The target is the Tat pathway signal sequence from Bacteria; the sequence shown may be one domain of a longer protein.

Target sequence: MSRAPFTRRTLLLAGALLATGSQAAPARLDRAQSQRFRDWMTLLIHAQIERGPTPRWTHRDCAGLVRFAVAESLREHDLAWRRANGLLGMRLPADLDTGSTQPLRHAWRRADGTRDAFVGALELVQENTRPVARQLTQAVAGDLLFYDFGDEQHLMVWMGRYIAYHTGRIEAHDNGLRAVRADQLLGWKDTRWRPSDDNPNFSGVHRLAFLA

Starting binder, a 93-residue minibinder: MSEKIRKLLKNLREAIEELIKELENEGQKSFANDLKYLLERLKKLEEKGDEEGTVKEIKSVIRQIIAYIEEELGDKSENITKVIARAKPLLVN

Folding the sequences together gives this model.
Amino acid sequence: MSRAPFTRRTLLLAGALLATGSQAAPARLDRAQSQRFRDWMTLLIHAQIERGPTPRWTHRDCAGLVRFAVAESLREHDLAWRRANGLLGMRLPADLDTGSTQPLRHAWRRADGTRDAFVGALELVQENTRPVARQLTQAVAGDLLFYDFGDEQHLMVWMGRYIAYHTGRIEAHDNGLRAVRADQLLGWKDTRWRPSDDNPNFSGVHRLAFLA
Amino acid sequence: MSEKIRKLLKNLREAIEELIKELENEGQKSFANDLKYLLERLKKLEEKGDEEGTVKEIKSVIRQIIAYIEEELGDKSENITKVIARAKPLLVN
């Protein structure tokens, strides 16, 4: 009797695998491709901060910055693209392998198991990342800092030496992009944004699931 | 899947193929290859027919194609306008 329920649960797991297999298996980057991605992602986010947001980026909020940076990191960066983005003559990371990037680009997993070009911050983290740690000492460039306030969520990007994010608001002399050090965040009067273990709103450091 | 939906999907695929040829002729191989990948995914889903969840996945791929076009290609050519127009009836419920 007890062994039959165990066998039945094993069959249910096989059935669940078949359901998830209705789509192509999620692509993953190897270690070298993952490092190239991190180099591109941080370079591109930094460029948005220095030069202002590109017109090609339309969803100007915290999750929109991440979706844009991921999609731009996963594309080919040919000469035409480099010219249009003011990157001719610059030392750039190597491109990722096209076969590895095509199934990942504009293909965010949603809670219902489908893939879509658009997800909000909560679904982005819940379905497309794995938790790493609550301490920033474990973060590597390209990792996400996730805040969950219950009815609202926020994402920031760990750049290695600073934290980048978009406020979700655009005003006449404020494009919404921010670069801040971790010690600056810790000093804010609004303690809800502290990236620390003692902040219940800080979910921790999360890593995109396709990265090694 | 209904005969009407199959016709709409065929019309959409043909418009995407025309856009791909345009991109190749303009030397934009990276964009063309990305759309070819998405088109191949769409074709494979059409082969599955009426399996549970297939229509939802088809709509998901169509939304990915539209997002790609709107975010990456920018300017509205006749072929871009055609792809968007042919996709819309497939995205309504």

Every structure and every binding outcome described here is computed; nothing has been measured.

## Step 1: Q64→E + E71→D

Both mutations fall on the binder's third helix. Q64→E turns a neutral side chain into an acid, while E71→D keeps the acid but shortens it. The pair underperforms the starting design in silico, so the start remains the running best. The model has no trustworthy placement for the binder on the target, either before or after the change, so there are no reliable contacts to explain the result.

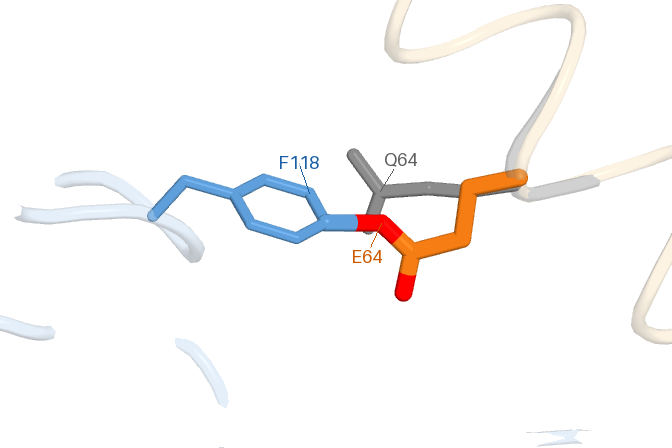
Close-up of Q64→E, with the old side chain in gray, the new one in orange and the target's F118 in blue; the old binder is laid onto the new pose. In every panel, a dashed line is a polar contact in that particular model; some don't hold up in repeat predictions, and the text doesn't count them.

## Step 2: K56→N + E57→A

These neighbors sit near the start of helix 3. K56→N removes a positive charge and E57→A removes a negative one. This pair also underperforms the running best in silico, and neither mutation is kept. The placement is still uncertain on both sides of the comparison, so the contacts can't say which loss matters, or why.

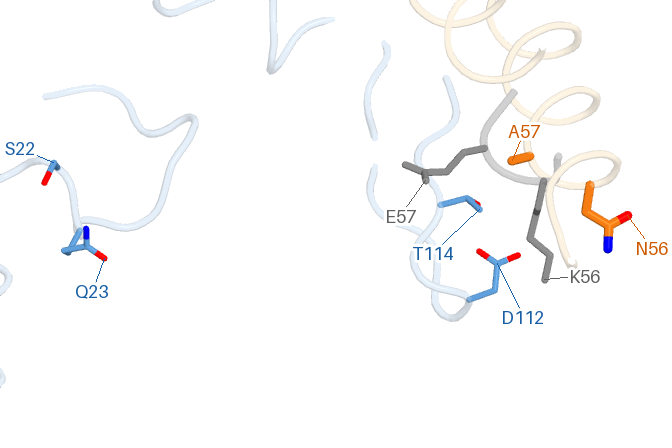
Close-up of K56→N and E57→A, with the target's S22, Q23, D112 and T114.

## Step 3: E71→R

A single mutation this time: E71→R swaps an acid on helix 3 for a longer, positively charged side chain. It underperforms in silico, and E71 stays. Because the mutation is alone, the drop belongs to it. The reason is less clear, since neither version is placed with confidence. One plausible inference is charge: the target has several arginines in this region, and a binder arginine would repel them where a glutamate could attract them.

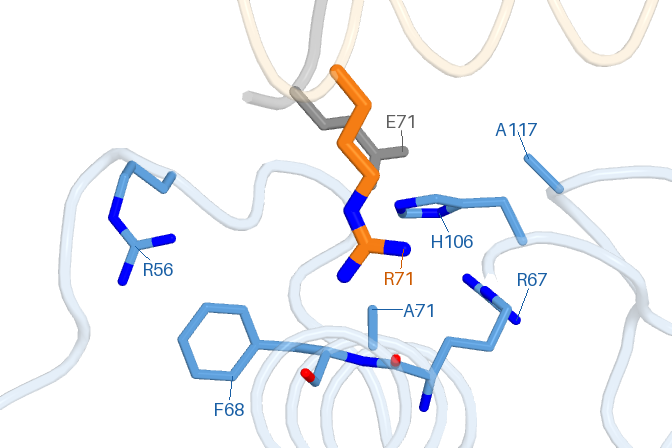
Close-up of E71→R, with the target's R56, R67, F68, A71, H106 and A117.

## Step 4: E57→S + Q64→A

Two positions return with different replacements. E57→S trades an acid for a small polar side chain, and Q64→A cuts a polar side chain back to a methyl group. Once more the running best outperforms the variant in silico, and the starting sequence carries on unchanged. With no dependable pose, the shared result can't be divided between the two mutations or traced to a contact.

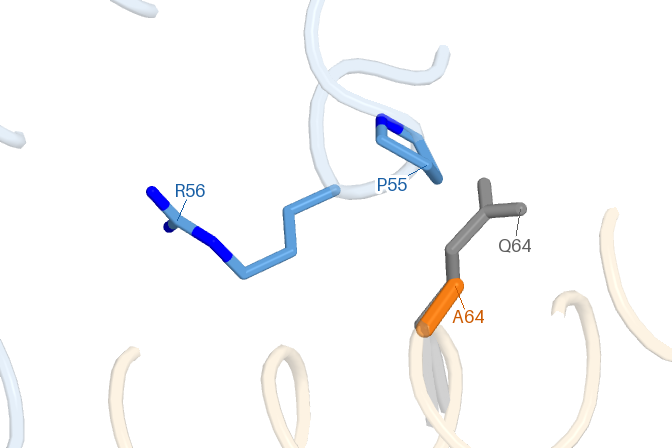
Close-up of Q64→A, with the target's P55 and R56; the old binder is laid onto the new pose.

## Step 5: N33→D + Y68→T

N33→D puts an acid on helix 2, and Y68→T replaces a large aromatic side chain on helix 3 with a small polar one. The pair outperforms the running best in silico by a large margin, and both mutations are carried forward.

The binder now has a confident predicted placement. D33 forms a hydrogen bond to the target's Q102, but through its backbone, so the new acid group is not what makes that bond. T68 comes only lightly into contact with the target's R105 and H106. Losing the bulk of Y68 may let helix 3 sit closer, though that is an inference, and the two mutations were never tested apart.

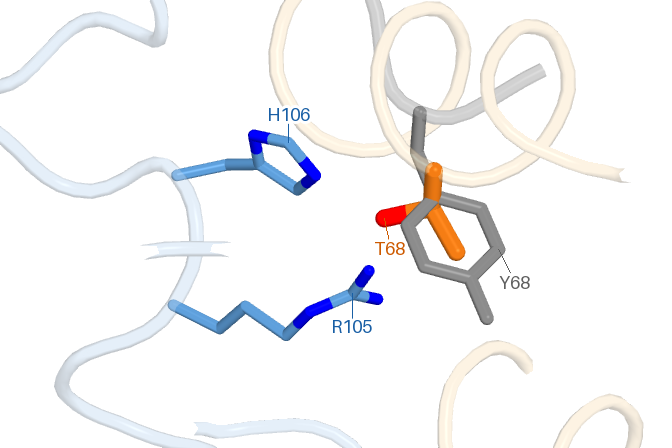
Close-up of Y68→T, with the target's R105 and H106.

## Step 6: S30→D + Y37→K

Both mutations are on helix 2. S30→D adds a negative charge, and Y37→K replaces an aromatic ring with a flexible, positively charged chain. The variant underperforms by a wide margin in silico, and S30 and Y37 stay.

In the running best, S30 rests against the target's E76 and hydrogen-bonds to D78, while Y37 lies against Q102 and P103. The variant loses its confident placement altogether. An aspartate facing E76 and D78 would probably be repelled, which may contribute, but Y37→K could be equally to blame.

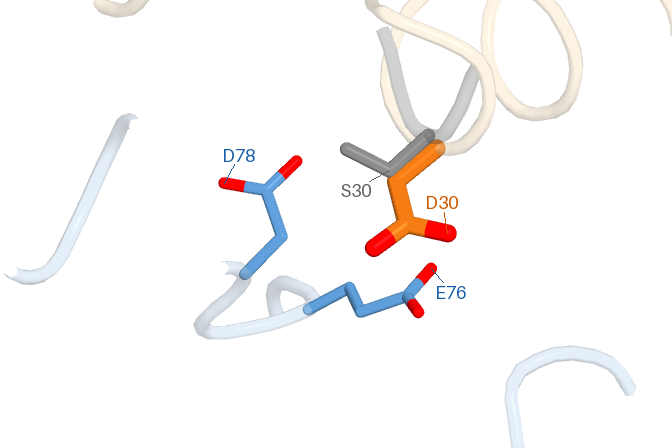
Close-up of S30→D, with the target's E76 and D78; the variant is laid onto the earlier design's pose.

## Step 7: I69→A

I69→A trims a greasy helix 3 side chain to a methyl group. On its own, it outperforms the running best in silico by a plain margin, and A69 is carried forward.

Neither I69 nor A69 has a steady contact with the target, so any benefit must be indirect. The one recorded gain is elsewhere on the helix, where S60 now sits against the target's R115. A small shift of the helix could account for that, but the contacts don't settle it.

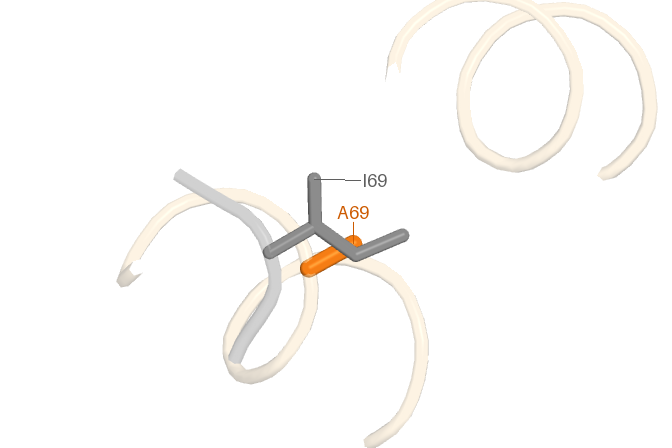
Close-up of I69→A, where no target residue is close enough to be drawn.

## Step 8: A67→L

A67→L enlarges a small side chain on helix 3, one that already touches the target's H106. The mutation underperforms heavily in silico, and A67 stays.

L67 gains contact, reaching A117 as well as H106, and K56 picks up a salt bridge with the target's D112. In exchange, S60 loses its contact with R115 and E71 no longer rests against H106. The likely inference is size: leucine seems too bulky here, and its extra contact comes at its neighbors' expense.

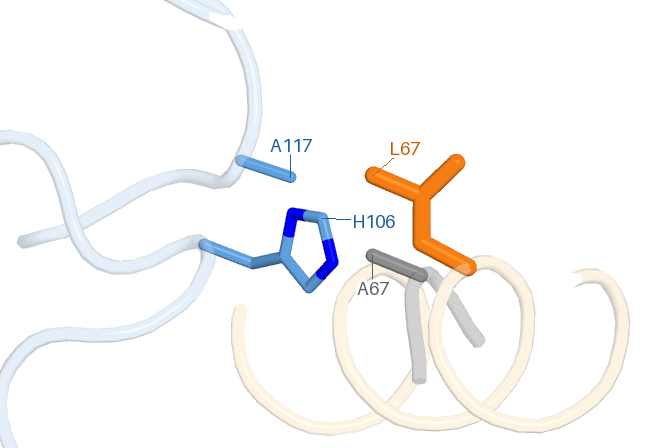
Close-up of A67→L, with the target's H106 and A117.

## Step 9: E71→D + L73→M

E71→D shortens an acid near the end of helix 3, and L73→M changes one greasy side chain for another in the loop that follows. In silico the variant neither outperforms nor underperforms the running best in any meaningful way, so E71 and L73 stay.

E71 has salt bridges with the target's R75 and R105 and a hydrogen bond to H106, despite lying near the like-charged E72 of the target. D71 keeps only the R105 salt bridge, and the binder's D34 loses its own bridge to R105. M73 still touches W81 and A84, but exchanges A80 for R56. Keeping an acid at one position and a greasy side chain at the other may be why so little changes overall.

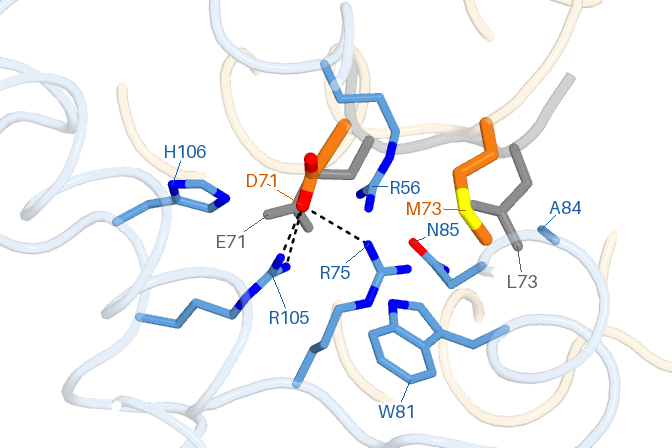
Close-up of E71→D and L73→M, with the target's R56, R75, W81, A84, N85, R105 and H106.

## Step 10: K56→R + S60→W

K56→R retains the positive charge, while S60→W replaces a small polar side chain with the largest aromatic one. Together they underperform by a wide margin in silico, and neither is kept.

K56 had been hydrogen-bonding to the backbone of the target's D112 and resting on T114; R56 has no steady contact. S60's side chain had been bonded to the backbone of R115; W60 instead lies over T114 and R115. K29 and S30 gain bonds around E76 and D78, but D34 loses its bond to Q102, and L73 comes away from W81 and A84. Tryptophan's bulk may shift the binder, although K56→R could share the blame.

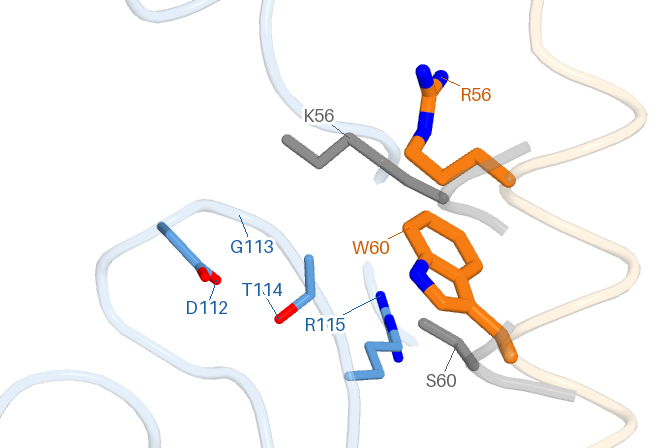
Close-up of S60→W and K56→R, with the target's D112, G113, T114 and R115.

## Step 11: Y37→K + A67→E

Y37→K returns with a new partner, A67→E, which puts a longer, charged side chain at the position beside H106. The result is a severe underperformance in silico, and the running best is unchanged.

Y37's contact with the target's Q102 and P103 and A67's contact with H106 both disappear along with the confident placement. Lysine lacks the aromatic face of tyrosine, and glutamate is larger than alanine; either could be responsible.

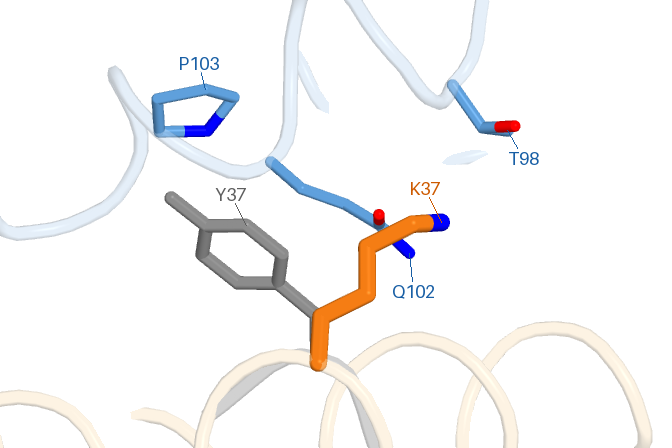
Close-up of Y37→K, with the target's T98, Q102 and P103; the variant is laid onto the earlier design's pose.

## Step 12: S30→M + R63→D

S30→M replaces a small polar side chain on helix 2 with a longer greasy one, and R63→D reverses a charge on helix 3. The variant falls far behind the running best in silico, and both original residues stay.

S30 had its bond to D78, and R63 had a salt bridge with the target's D116 plus a hydrogen bond to the backbone of R115. No dependable placement survives. Methionine can't replace serine's hydrogen bond, and an aspartate near D116 would set like charges together, but the separate effects are unknown.

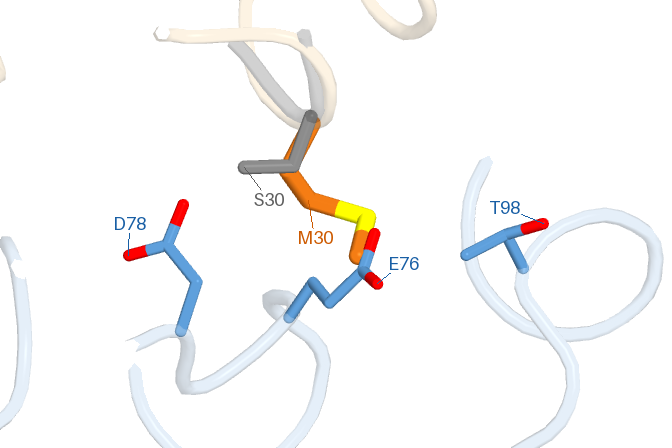
Close-up of S30→M, with the target's E76, D78 and T98; the variant is laid onto the earlier design's pose.

## Step 13: Y37→M + Q64→L

Here two side chains become greasy: Y37→M on helix 2 and Q64→L on helix 3. The pair underperforms badly in silico, and Y37 and Q64 stay.

The binder settles in a different pose. M37 now meets H106, A117 and F118 of the target instead of Q102 and P103. Q64 had been bonded to the backbone of R105 and resting on H106, whereas L64 lies against R56, W57 and T58. Leucine can't make Q64's hydrogen bond, which may help explain the move, but the mutations can't be separated.

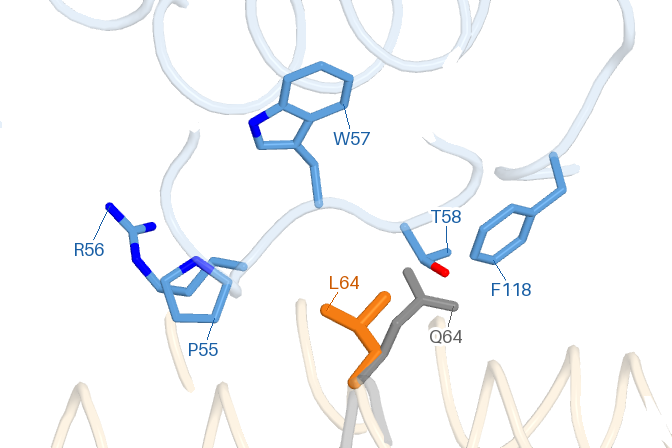
Close-up of Q64→L, with the target's P55, R56, W57, T58 and F118; the old binder is laid onto the new pose.

## Step 14: D34→E + L73→D

D34→E lengthens an acid on helix 2, and L73→D puts a charge where the loop had a greasy side chain. The variant underperforms in silico, by a plain rather than a large margin, and is not carried forward.

E34 keeps the salt bridge with the target's R105 but loses D34's hydrogen bond to Q102. D73 gains a salt bridge with R56 while giving up A80, W81 and A84. A charged side chain is probably a poor match for that largely nonpolar patch, though D34→E may also contribute.

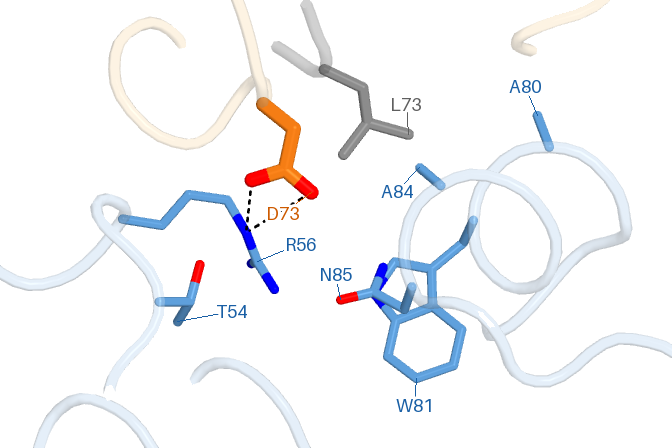
Close-up of L73→D, with the target's T54, R56, A80, W81, A84 and N85.

## Step 15: F31→L + R63→I

F31→L makes a greasy helix 2 side chain smaller, and R63→I exchanges a charged side chain on helix 3 for a greasy one. The pair outperforms the running best in silico by a plain margin, and both mutations are carried forward.

L31 makes only a slight contact with the target's R75, where F31 had no steady one. I63 gives up R63's salt bridge with D116 and its bond to the backbone of R115, but still touches D116 and now reaches A117. Greasy contact with A117 may compensate for the lost polar bonds; the contacts alone don't prove it.

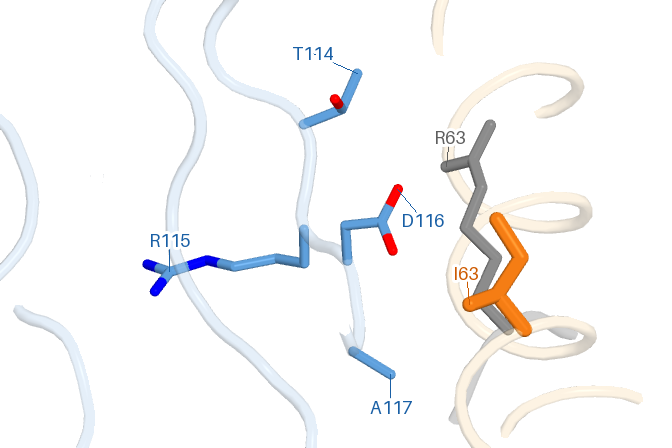
Close-up of R63→I, with the target's T114, R115, D116 and A117.

## Step 16: I63→V + L73→P

I63→V makes a slightly smaller greasy side chain, and L73→P puts a rigid residue in the loop. In silico the variant performs on a par with the running best, so I63 and L73 stay.

V63 keeps the contacts with D116 and A117. P73 holds on to A84 but loses R56, A80 and W81, and E71 loses a backbone hydrogen bond to R75. S30, meanwhile, gains bonds to R75, E76 and D78, the last through its backbone, while its side-chain bond to D78 goes. These gains may offset the losses.

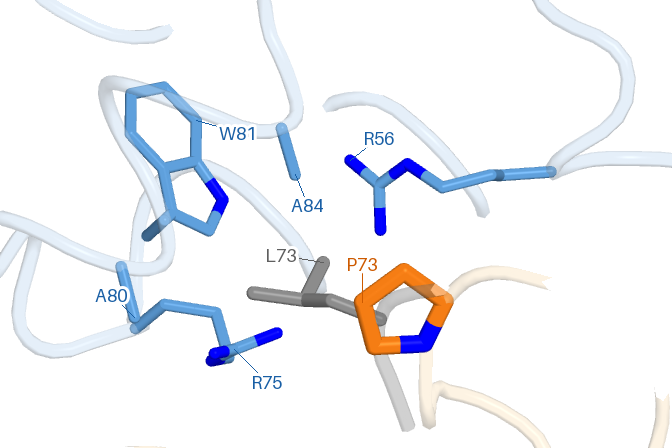
Close-up of L73→P, with the target's R56, R75, A80, W81 and A84.

## The overall best

The best design overall is the one from step 15, carrying N33→D, Y68→T, I69→A, F31→L and R63→I. It outperforms the starting design by a large margin in silico.

Final binder: MSEKIRKLLKNLREAIEELIKELENEGQKSLADDLKYLLERLKKLEEKGDEEGTVKEIKSVIIQIIATAEEELGDKSENITKVIARAKPLLVN

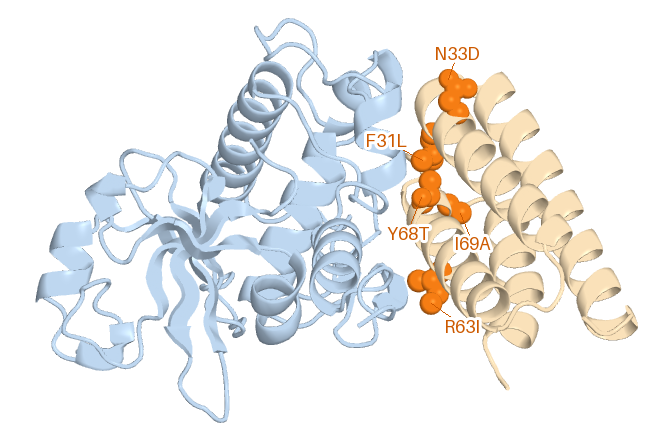
The whole final complex, with the target in pale blue, the binder in pale orange and the side chains that differ from the start as orange spheres.

## What this target wants from a binder

The predictions favor two binder helices and the loop after them, each matched to its own part of the target. On helix 2, they favor a small polar serine at 30, beside E76 and D78, and a tyrosine at 37, against Q102 and P103. Every replacement tried at either position did far worse, though always with a partner mutation. Aspartate at 34 suits Q102 and R105; the longer glutamate fared worse, again in company.

On helix 3, the clearest lesson is to keep 67 small beside H106, because leucine alone was heavily penalized. Serine at 60 fits next to R115, and tryptophan there is best avoided, with the caution that K56→R came with it. Position 63 favors a greasy isoleucine or valine near D116 and A117, and aspartate looks risky. Glutamine at 64 has not been bettered, though each replacement came with another mutation. An acid at 71 suits the nearby R75, R105 and H106; arginine did worse there, albeit before the pose was dependable.

In the loop, position 73 favors a nonpolar side chain against A80, W81 and A84. Leucine, methionine and proline came out about level, while the variant with aspartate did worse. More contact is not the goal in itself: the predictions favor side chains that fit without displacing their neighbors.